Nanobody variants against a Pseudonocardiaceae regulatory protein

Target, a regulatory protein from Pseudonocardiaceae: MRLLIDTSRVQFQVSKVGPKTDQNGVQRMERNTNVPMWSVQLVAMDDSGAEVINVTVTAPQPPKVDVGTSVNAVELQAIPWAQNGKNGVAYRASEIKQVTASKSSSSAASS

Starting nanobody, numbered sequentially along the chain: EVQLVESGGRLVRTGGSLRLSCAASGFTVRTASMGWFRQAPGKEREVVAAITPRGGLRWHADFVKGRFTISRDNAKNTVYLQMNSLKPEDTAVYYCAASRSGLIASESDVDYWGQGTQVTVSS

Backbone model:
């Protein structure tokens, strides 16, 4: 099942962006729509620490985000999986958008 | 000897707020997925919220979304559940849970349980 992740207190920064590829290096496409799949690596940070996750986005164009910038992960979902005694979590978002003014501004940084 | 000890359950009025605490010993909460479950009388235990190891990625069940918030204080080795806008249907025993899996989503993911704390919401 898909679990909607609460991102309200989490800062995301991009550490890697690229096509989501199969074992032959070919970009994966969404089967029903034939829309390209992208992998965006995010560093998720809050008061208690940091975590690196790989987020799949299905979109006709690569997400317009730069490595090292702050972003929003729109409708971030965790998809827990278990098979053959192994388990893990896959992450998906409907969109990853670069934050230009609202999160990079100094409005919360009054010294 | 892993132990999870819940506290903070009590009687509150509808619309009230309450914060539950779960003090952990025998392991570090940062290294595990932590979660809250609840069990109302005559019902199966159900997941309320969970948080990932190390980071702060959180998941909340739809029936508490916007009202409850899971959080963690690694320095105190403690997990919290902030409960706002409480309703009579939130009346249950609340259990702290820990798992070595990447995110608690069901009872089958849980390795350790607390003893539970009673929350009662009166109309």
């Amino acid at each position: 099942m898909r679990l909607l992740i609460d991102t309200s207190r989490v800062q995301f920064q991009v550490s890697k962006v690229g096509p989501k590829t199969d074992q032959n290096g070919v970009q994966r496409m969404e089967r029903n729509t034939n829309v390209p799949m992208w992998s965006v690596q995010l560093v998720a940070m809050d008061d208690s620490g940091a975590e690196v996750i790989n987020v799949t986005v299905t979109a006709p164009q690569p997400p317009k985000v730069d490595v090292g910038t702050s972003v929003n992960a729109v409708e971030l979902q965790a998809i827990p999986w278990a098979q053959n005694g192994k388990n893990g979590v896959a992450y998906r978002a409907s969109e990853i958008k670069q934050v230009t003014a609202s999160k990079s501004s100094s409005s919360a940084a009054s010294s | 000897e892993v132990q999870l000890v819940e506290s903070g359950g009590r009687l509150v009025r509808t619309g009230g707020s309450l914060r539950l605490s779960c003090a952990a010993s025998g392991f570090t909460v940062r290294t595990a997925s932590m979660g809250w479950f609840r069990q109302a009388p005559g019902k199966e235990r159900e997941v309320v919220a969970a948080i990932t190891p190390r980071g702060g990625l959180r998941w909340h069940a739809d029936f508490v979304k916007g009202r409850f918030t899971i959080s963690r204080d690694n320095a105190k080795n403690t997990v919290y559940l902030q409960m706002n806008s409480l309703k009579p249907e939130d009346t249950a025993v609340y259990y702290c849970a820990a798992s070595r899996s990447g995110l608690i989503a069901s009872e089958s993911d849980v390795d350790y349980w607390g003893q539970g704390t009673q929350v009662t919401v009166s109309s």

All structures and binding outcomes here are computer predictions rather than measurements.

1. P53R+W59Y changed two CDR2 residues of the starting design, the initial running best. Pro53 grazed target Glu51, while Trp59 lay against target Leu3 and Ile5. This candidate's predicted binding was weaker than that of the running best. It had no reliable bound position. Shrinking the aromatic ring may have cost hydrophobic contact, but the two mutations were not separated.

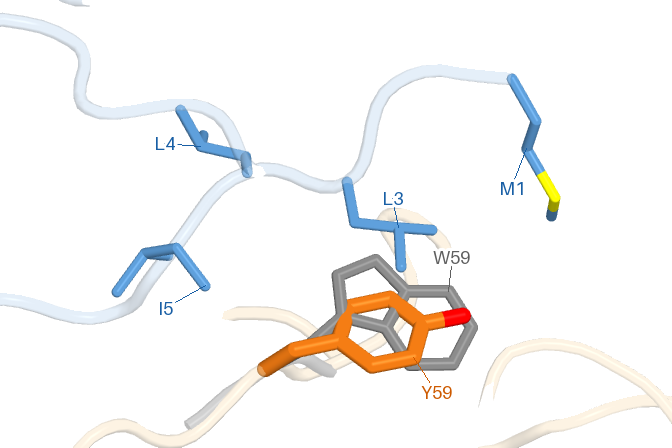
W59Y near target Leu3 and Ile5, with the old side chain gray, the new one orange and target residues blue. Only one of the repeated predictions is pictured each time, with dashes for its possible hydrogen bonds; the discussion ignores those that don't recur across predictions.

2. L103F put an aromatic ring in CDR3, where Leu103 touched target Leu3. In the predictions, the variant seemed to bind about as strongly as the running best. Phe103 kept that contact and also reached target Ala78 and Val89. Covering more hydrophobic surface was apparently not enough, and the mutation was not kept.

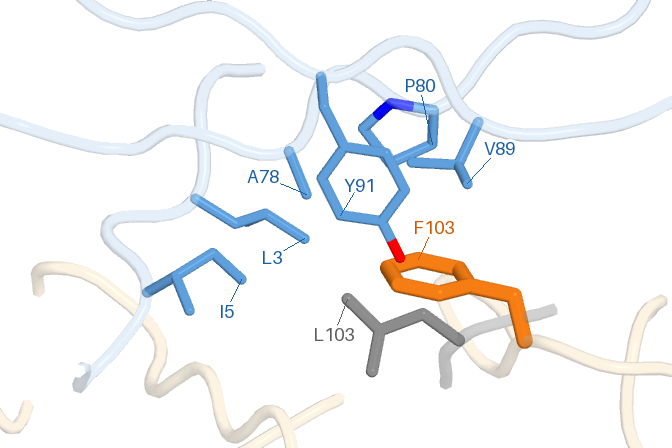
L103F with target Leu3, Ala78 and Val89.

3. G55D added an acidic side chain to CDR2, where Gly55 lightly brushed target Asp46, Ala50 and Glu51. Predicted recognition of the target was poorer than in the running best. No dependable complex emerged, plausibly because the new carboxylate was repelled by the two acidic target residues.

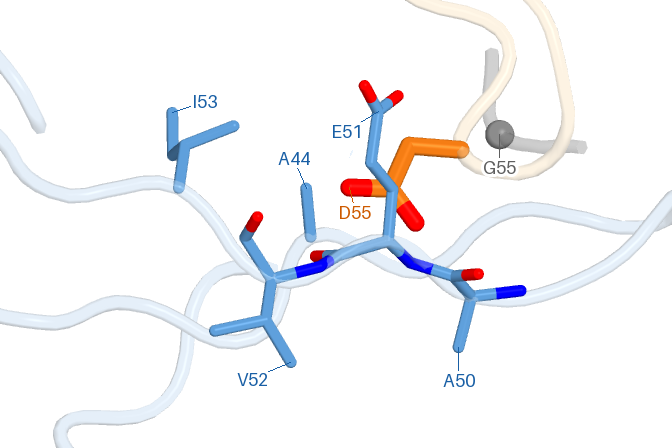
G55D laid onto the earlier design's pose, near target Ala44, Ala50 and Glu51.

4. G55N+S101Q introduced two neutral amides. Gly55 sat at the edge of target Asp46, Ala50 and Glu51, and Ser101 in CDR3 just reached target Asn87. The variant was predicted to bind the target worse. Its placement was uncertain, so contacts could not explain the result or show which mutation was responsible.

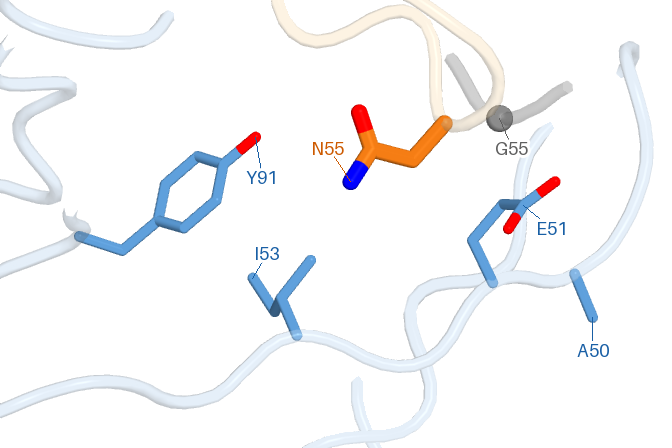
G55N with target Ala50, Glu51 and Ile53.

5. A105I enlarged a CDR3 alanine whose methyl group rested on target Pro80. The modelled interface was likely worse than that of the running best. The nanobody could not be placed with confidence. A branched side chain may have needed more room than this close approach to the target allowed.

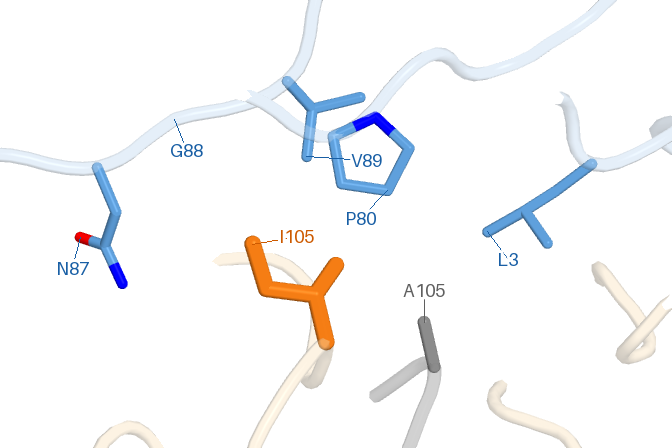
A105I with target Leu3, Pro80 and Val89.

6. W59Y+G102F replaced the tryptophan lying against target Leu3 and Ile5, along with a CDR3 glycine that had no consistent target contact. Binding was computed to be weaker than that of the running best. No clear binding mode was found. Both candidates carrying W59Y had now fallen short, which suggested a preference for the larger indole, although each also carried another mutation.

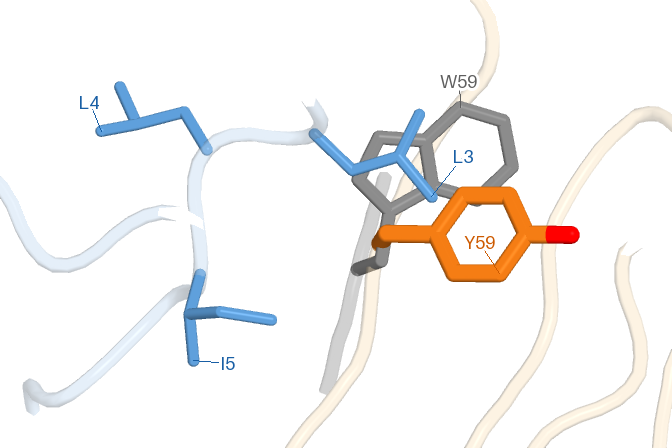
W59Y with target Leu3, Leu4 and Ile5.

7. L57F altered a CDR2 leucine nestled among target Ile5, Val10, Phe12, Ala44, Ile53 and Tyr91. As modelled, the variant seemed to bind less strongly than the running best. Its contacts could not be assigned reliably. Phenylalanine preserved the hydrophobic character, so its larger, more rigid shape was the likelier problem.

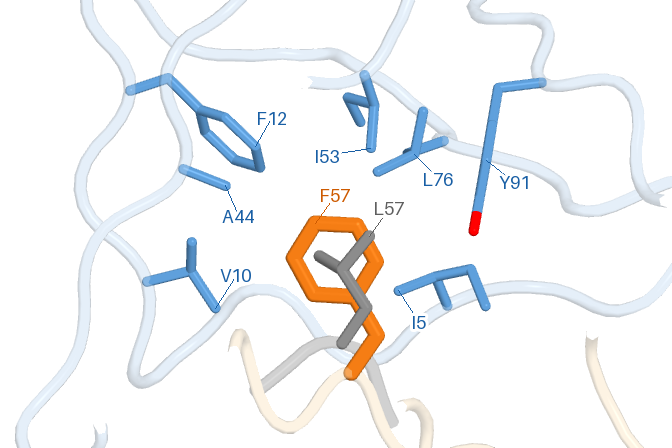
L57F with target Ile5, Val10, Phe12, Ala44, Ile53 and Tyr91.

8. R58W+W59N changed neighbouring CDR2 residues. Arg58 made a backbone-to-backbone hydrogen bond with target Asp6 and leaned on that residue and target Arg9, while Trp59 covered target Leu3 and Ile5. Recognition was predicted to be poorer than in the running best. No convincing arrangement resulted. A small, polar asparagine would probably cover that hydrophobic strand poorly, though R58W may also have contributed.

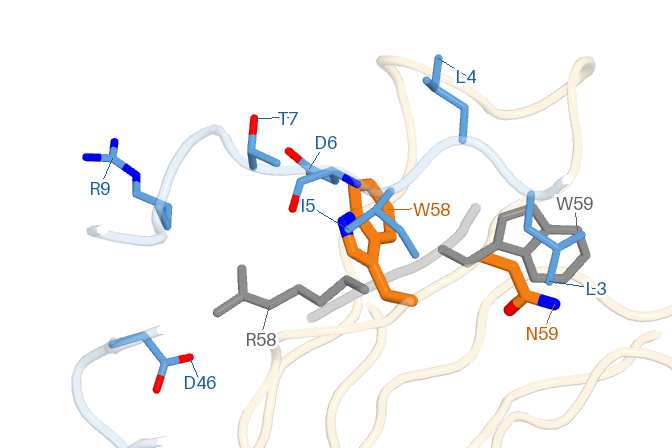
R58W+W59N laid onto the earlier design's pose, near target Leu3, Ile5, Asp6 and Arg9.

9. T52H+L103I replaced a CDR2 threonine hydrogen-bonded to target Glu51 and the CDR3 leucine touching target Leu3. The variant was expected to bind the target worse, leaving the starting design as the running best. Its bound geometry was unresolved. Either histidine's bulk or isoleucine's branching near the backbone could have disturbed the fit.

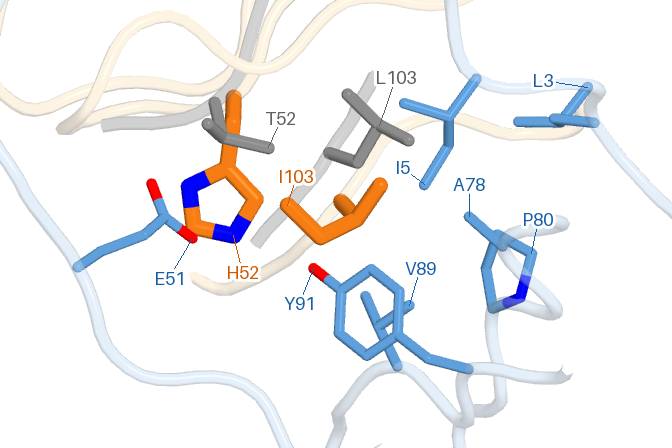
T52H+L103I with target Leu3, Glu51 and Val89.

10. L103P exchanged the CDR3 leucine beside target Leu3 for proline. The predicted interface was far better than that of the running best, and the mutation was carried forward. Pro103 sat against target Val89 instead. Framework Val47 now met target Leu3, and binder Trp59 gained target Ala78 and Tyr91, while binder Leu57 lost target Ile5 and Tyr91. Proline restricts the backbone, and may have shaped CDR3 so that the surrounding surface seated better, a benefit that phenylalanine's extra reach had not provided.

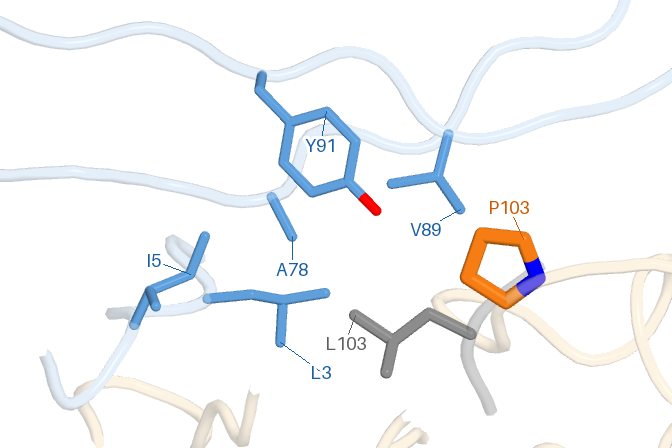
L103P with target Leu3, Ala78, Val89 and Tyr91.

11. P103S+A105M changed the new proline, which touched target Val89, and Ala105, which now touched target Pro80 and Val89. This candidate's predicted binding was far weaker than that of the running best. It yielded no trustworthy complex. Serine may have loosened the loop and methionine may have crowded the target, but this pair alone could not distinguish those effects.

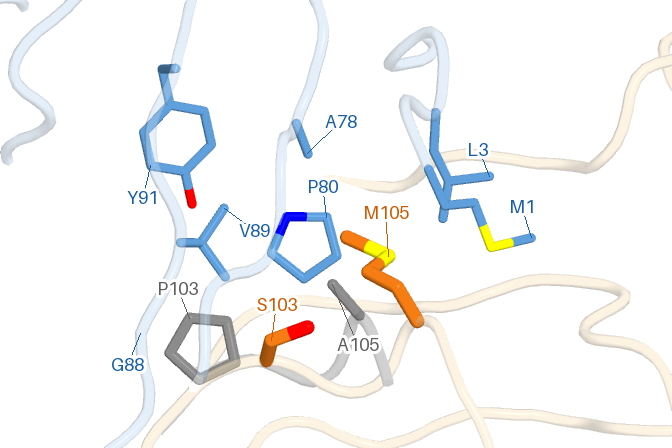
P103S+A105M with target Leu3, Pro80 and Val89.

12. G102K+D109Q added a positive charge to CDR3 and removed a negative one. Gly102 had no persistent target partner, while Asp109 hydrogen-bonded to target Asn87. In the predictions, the variant seemed to bind more strongly than the running best, and both mutations joined L103P. Lys102 lay along target Asn87 and made hydrogen bonds to it, including one to its backbone. Gln109 retained a bond to the same residue, and binder Arg58 gained contact with target Asp6. A fuller polar network probably helped, though neither mutation could be credited alone.

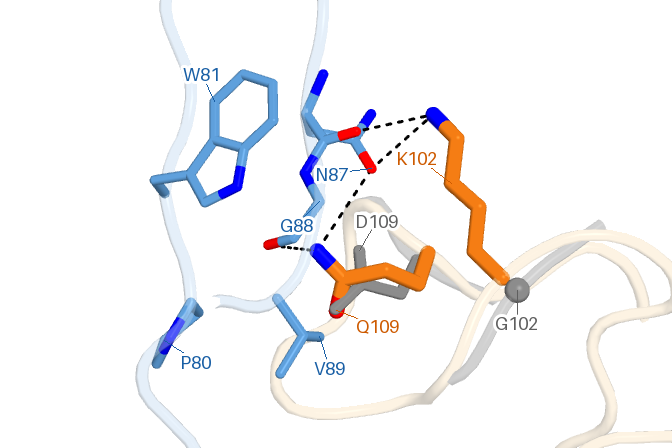
G102K+D109Q with target Asn87, Gly88 and Val89.

13. L57V shortened the CDR2 leucine then contacting target Val10, Phe12, Ala44 and Ile53. Computed recognition was far poorer than in the running best. Val57 touched target Ile5 and Glu51 instead. Binder Arg54 lost a backbone hydrogen bond to target Ser48, and binder Ala105 parted from target Val89. Together with L57F, this suggested that leucine's particular length and shape mattered beyond simple hydrophobicity.

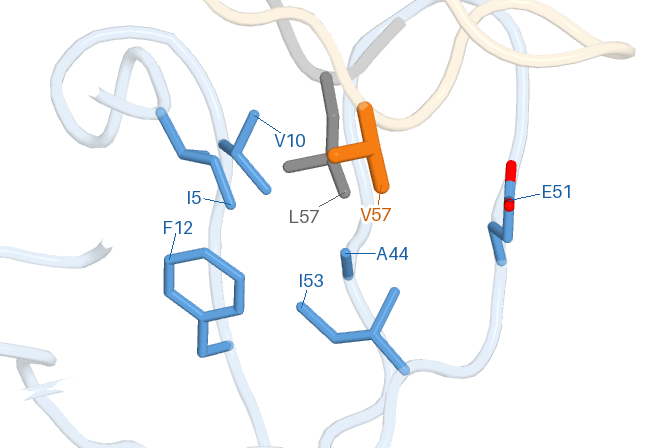
L57V with target Ile5, Val10, Phe12, Ala44, Glu51 and Ile53.

14. R30T replaced a CDR1 arginine that only skimmed target Ser48. The variant was predicted to bind the target about as well, and was not kept. Thr30 made no regular target contact, and binder Arg58 no longer rested against target Asp6. Position 30 was probably too peripheral for this change in size and charge to matter.

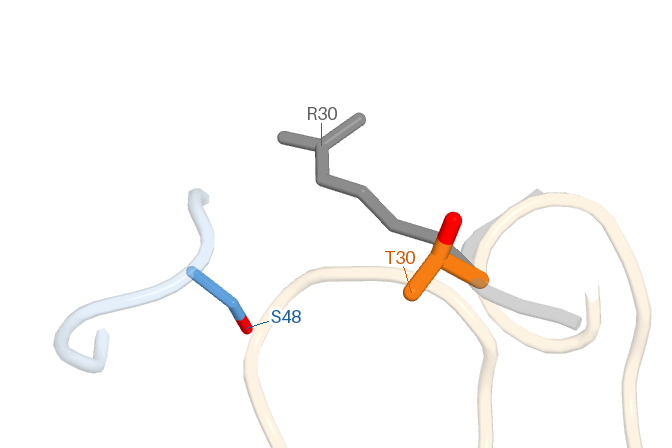
R30T with target Ser48.

15. A105M, this time alone, lengthened the CDR3 side chain facing target Pro80 and Val89. The modelled interface was far worse than that of the running best. No credible bound structure was obtained. As with isoleucine, crowding was the likely cause. Methionine could therefore have accounted for the P103S+A105M result, leaving serine's own effect unknown.

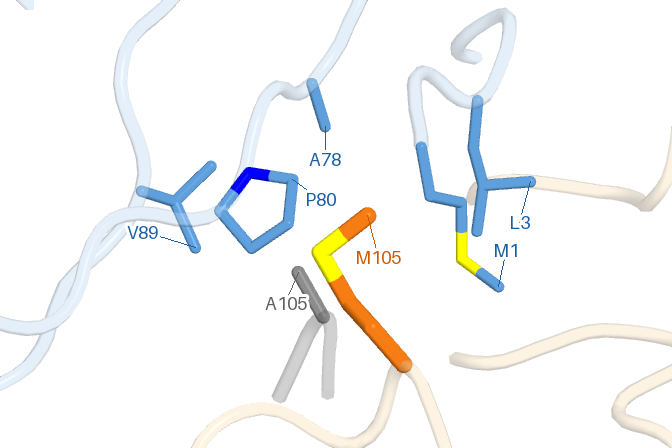
A105M with target Ala78, Pro80 and Val89.

16. S106F replaced a small CDR3 serine that touched target Pro80. Predicted binding for this candidate was far weaker than that of the running best. Phe106 still met target Pro80, but contacts shifted across CDR2. Binder Leu57 gained target Tyr91, and binder Arg58 gained a salt bridge to target Asp6 and contact with target Arg9. Meanwhile, binder Thr52 and Trp59 lost their packing against target Glu51 and Tyr91 respectively, and binder Arg54 lost its backbone hydrogen bond to target Ser48. The bulky ring may have tilted the nanobody into a less favorable position.

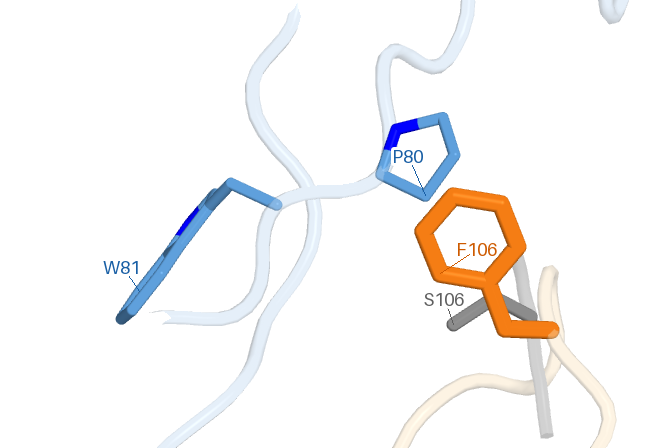
S106F with target Pro80 and Trp81.

17. G55I placed a branched hydrophobic side chain in CDR2, where Gly55 made only glancing contact with target Ala44, Asp46, Gly49, Ala50 and Glu51. As modelled, the variant seemed to bind more strongly than the running best, and the mutation was kept. Ile55 settled against those same residues. Binder Leu57 regained target Ile5 and lost target Val10, while binder Thr52 gave up its hydrogen bond and packing with target Glu51. Isoleucine probably filled space that glycine had left open, without the cost of burying a polar group such as that of aspartate or asparagine, although those were tried in the starting design.

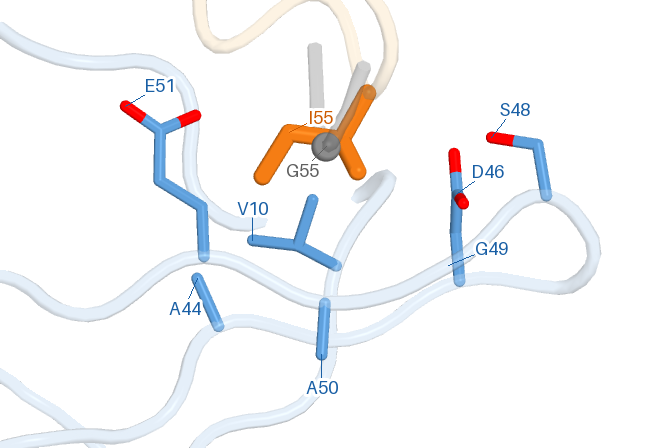
G55I with target Ala44, Asp46, Gly49, Ala50 and Glu51.

The best design overall was G55I+G102K+L103P+D109Q. Its interface was modelled with confidence, and its predicted binding was far better than that of the start.

Final sequence: EVQLVESGGRLVRTGGSLRLSCAASGFTVRTASMGWFRQAPGKEREVVAAITPRIGLRWHADFVKGRFTISRDNAKNTVYLQMNSLKPEDTAVYYCAASRSKPIASESQVDYWGQGTQVTVSS

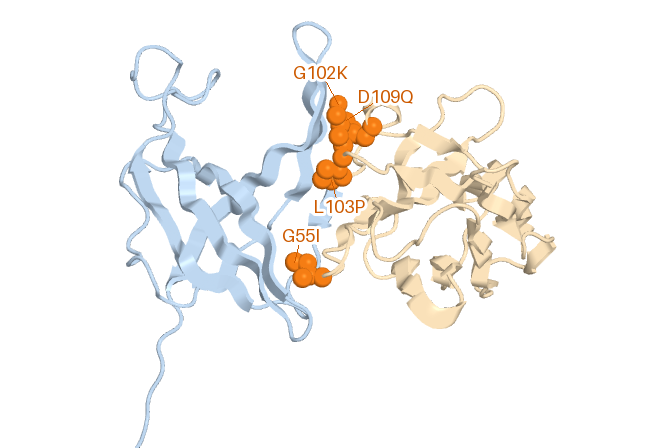
The whole final complex, with the target pale blue, the binder pale orange and the side chains that differ from the start as orange spheres.

The predictions favored a binder that followed the target's N-terminal segment. In the final design, binder Arg58, His60 and Asp62 paired backbone to backbone with target Asp6, Leu4 and Arg2 respectively. Framework side chains also took part, with Val47 on target Leu3, Ala61 and Phe63 on target Met1, and Lys65 on target Leu4, although none was varied. In CDR2, the preferred residues were hydrophobic isoleucine at 55, leucine at 57 even though it finally touched only target Ile5, and probably a large aromatic at 59, where tryptophan spanned target Leu3, Ile5, Ala78 and Tyr91.

In CDR3, the predictions favored proline at 103 against target Val89, small residues at 105 and 106 against target Pro80, and the hydrogen-bond donors Lys102 and Gln109, tested only as a pair, which joined binder Ser108 around target Asn87. They argued against bulk at binder positions 105 and 106, a shorter or aromatic side chain at 57, and a negative charge at 55 beside target Asp46 and Glu51.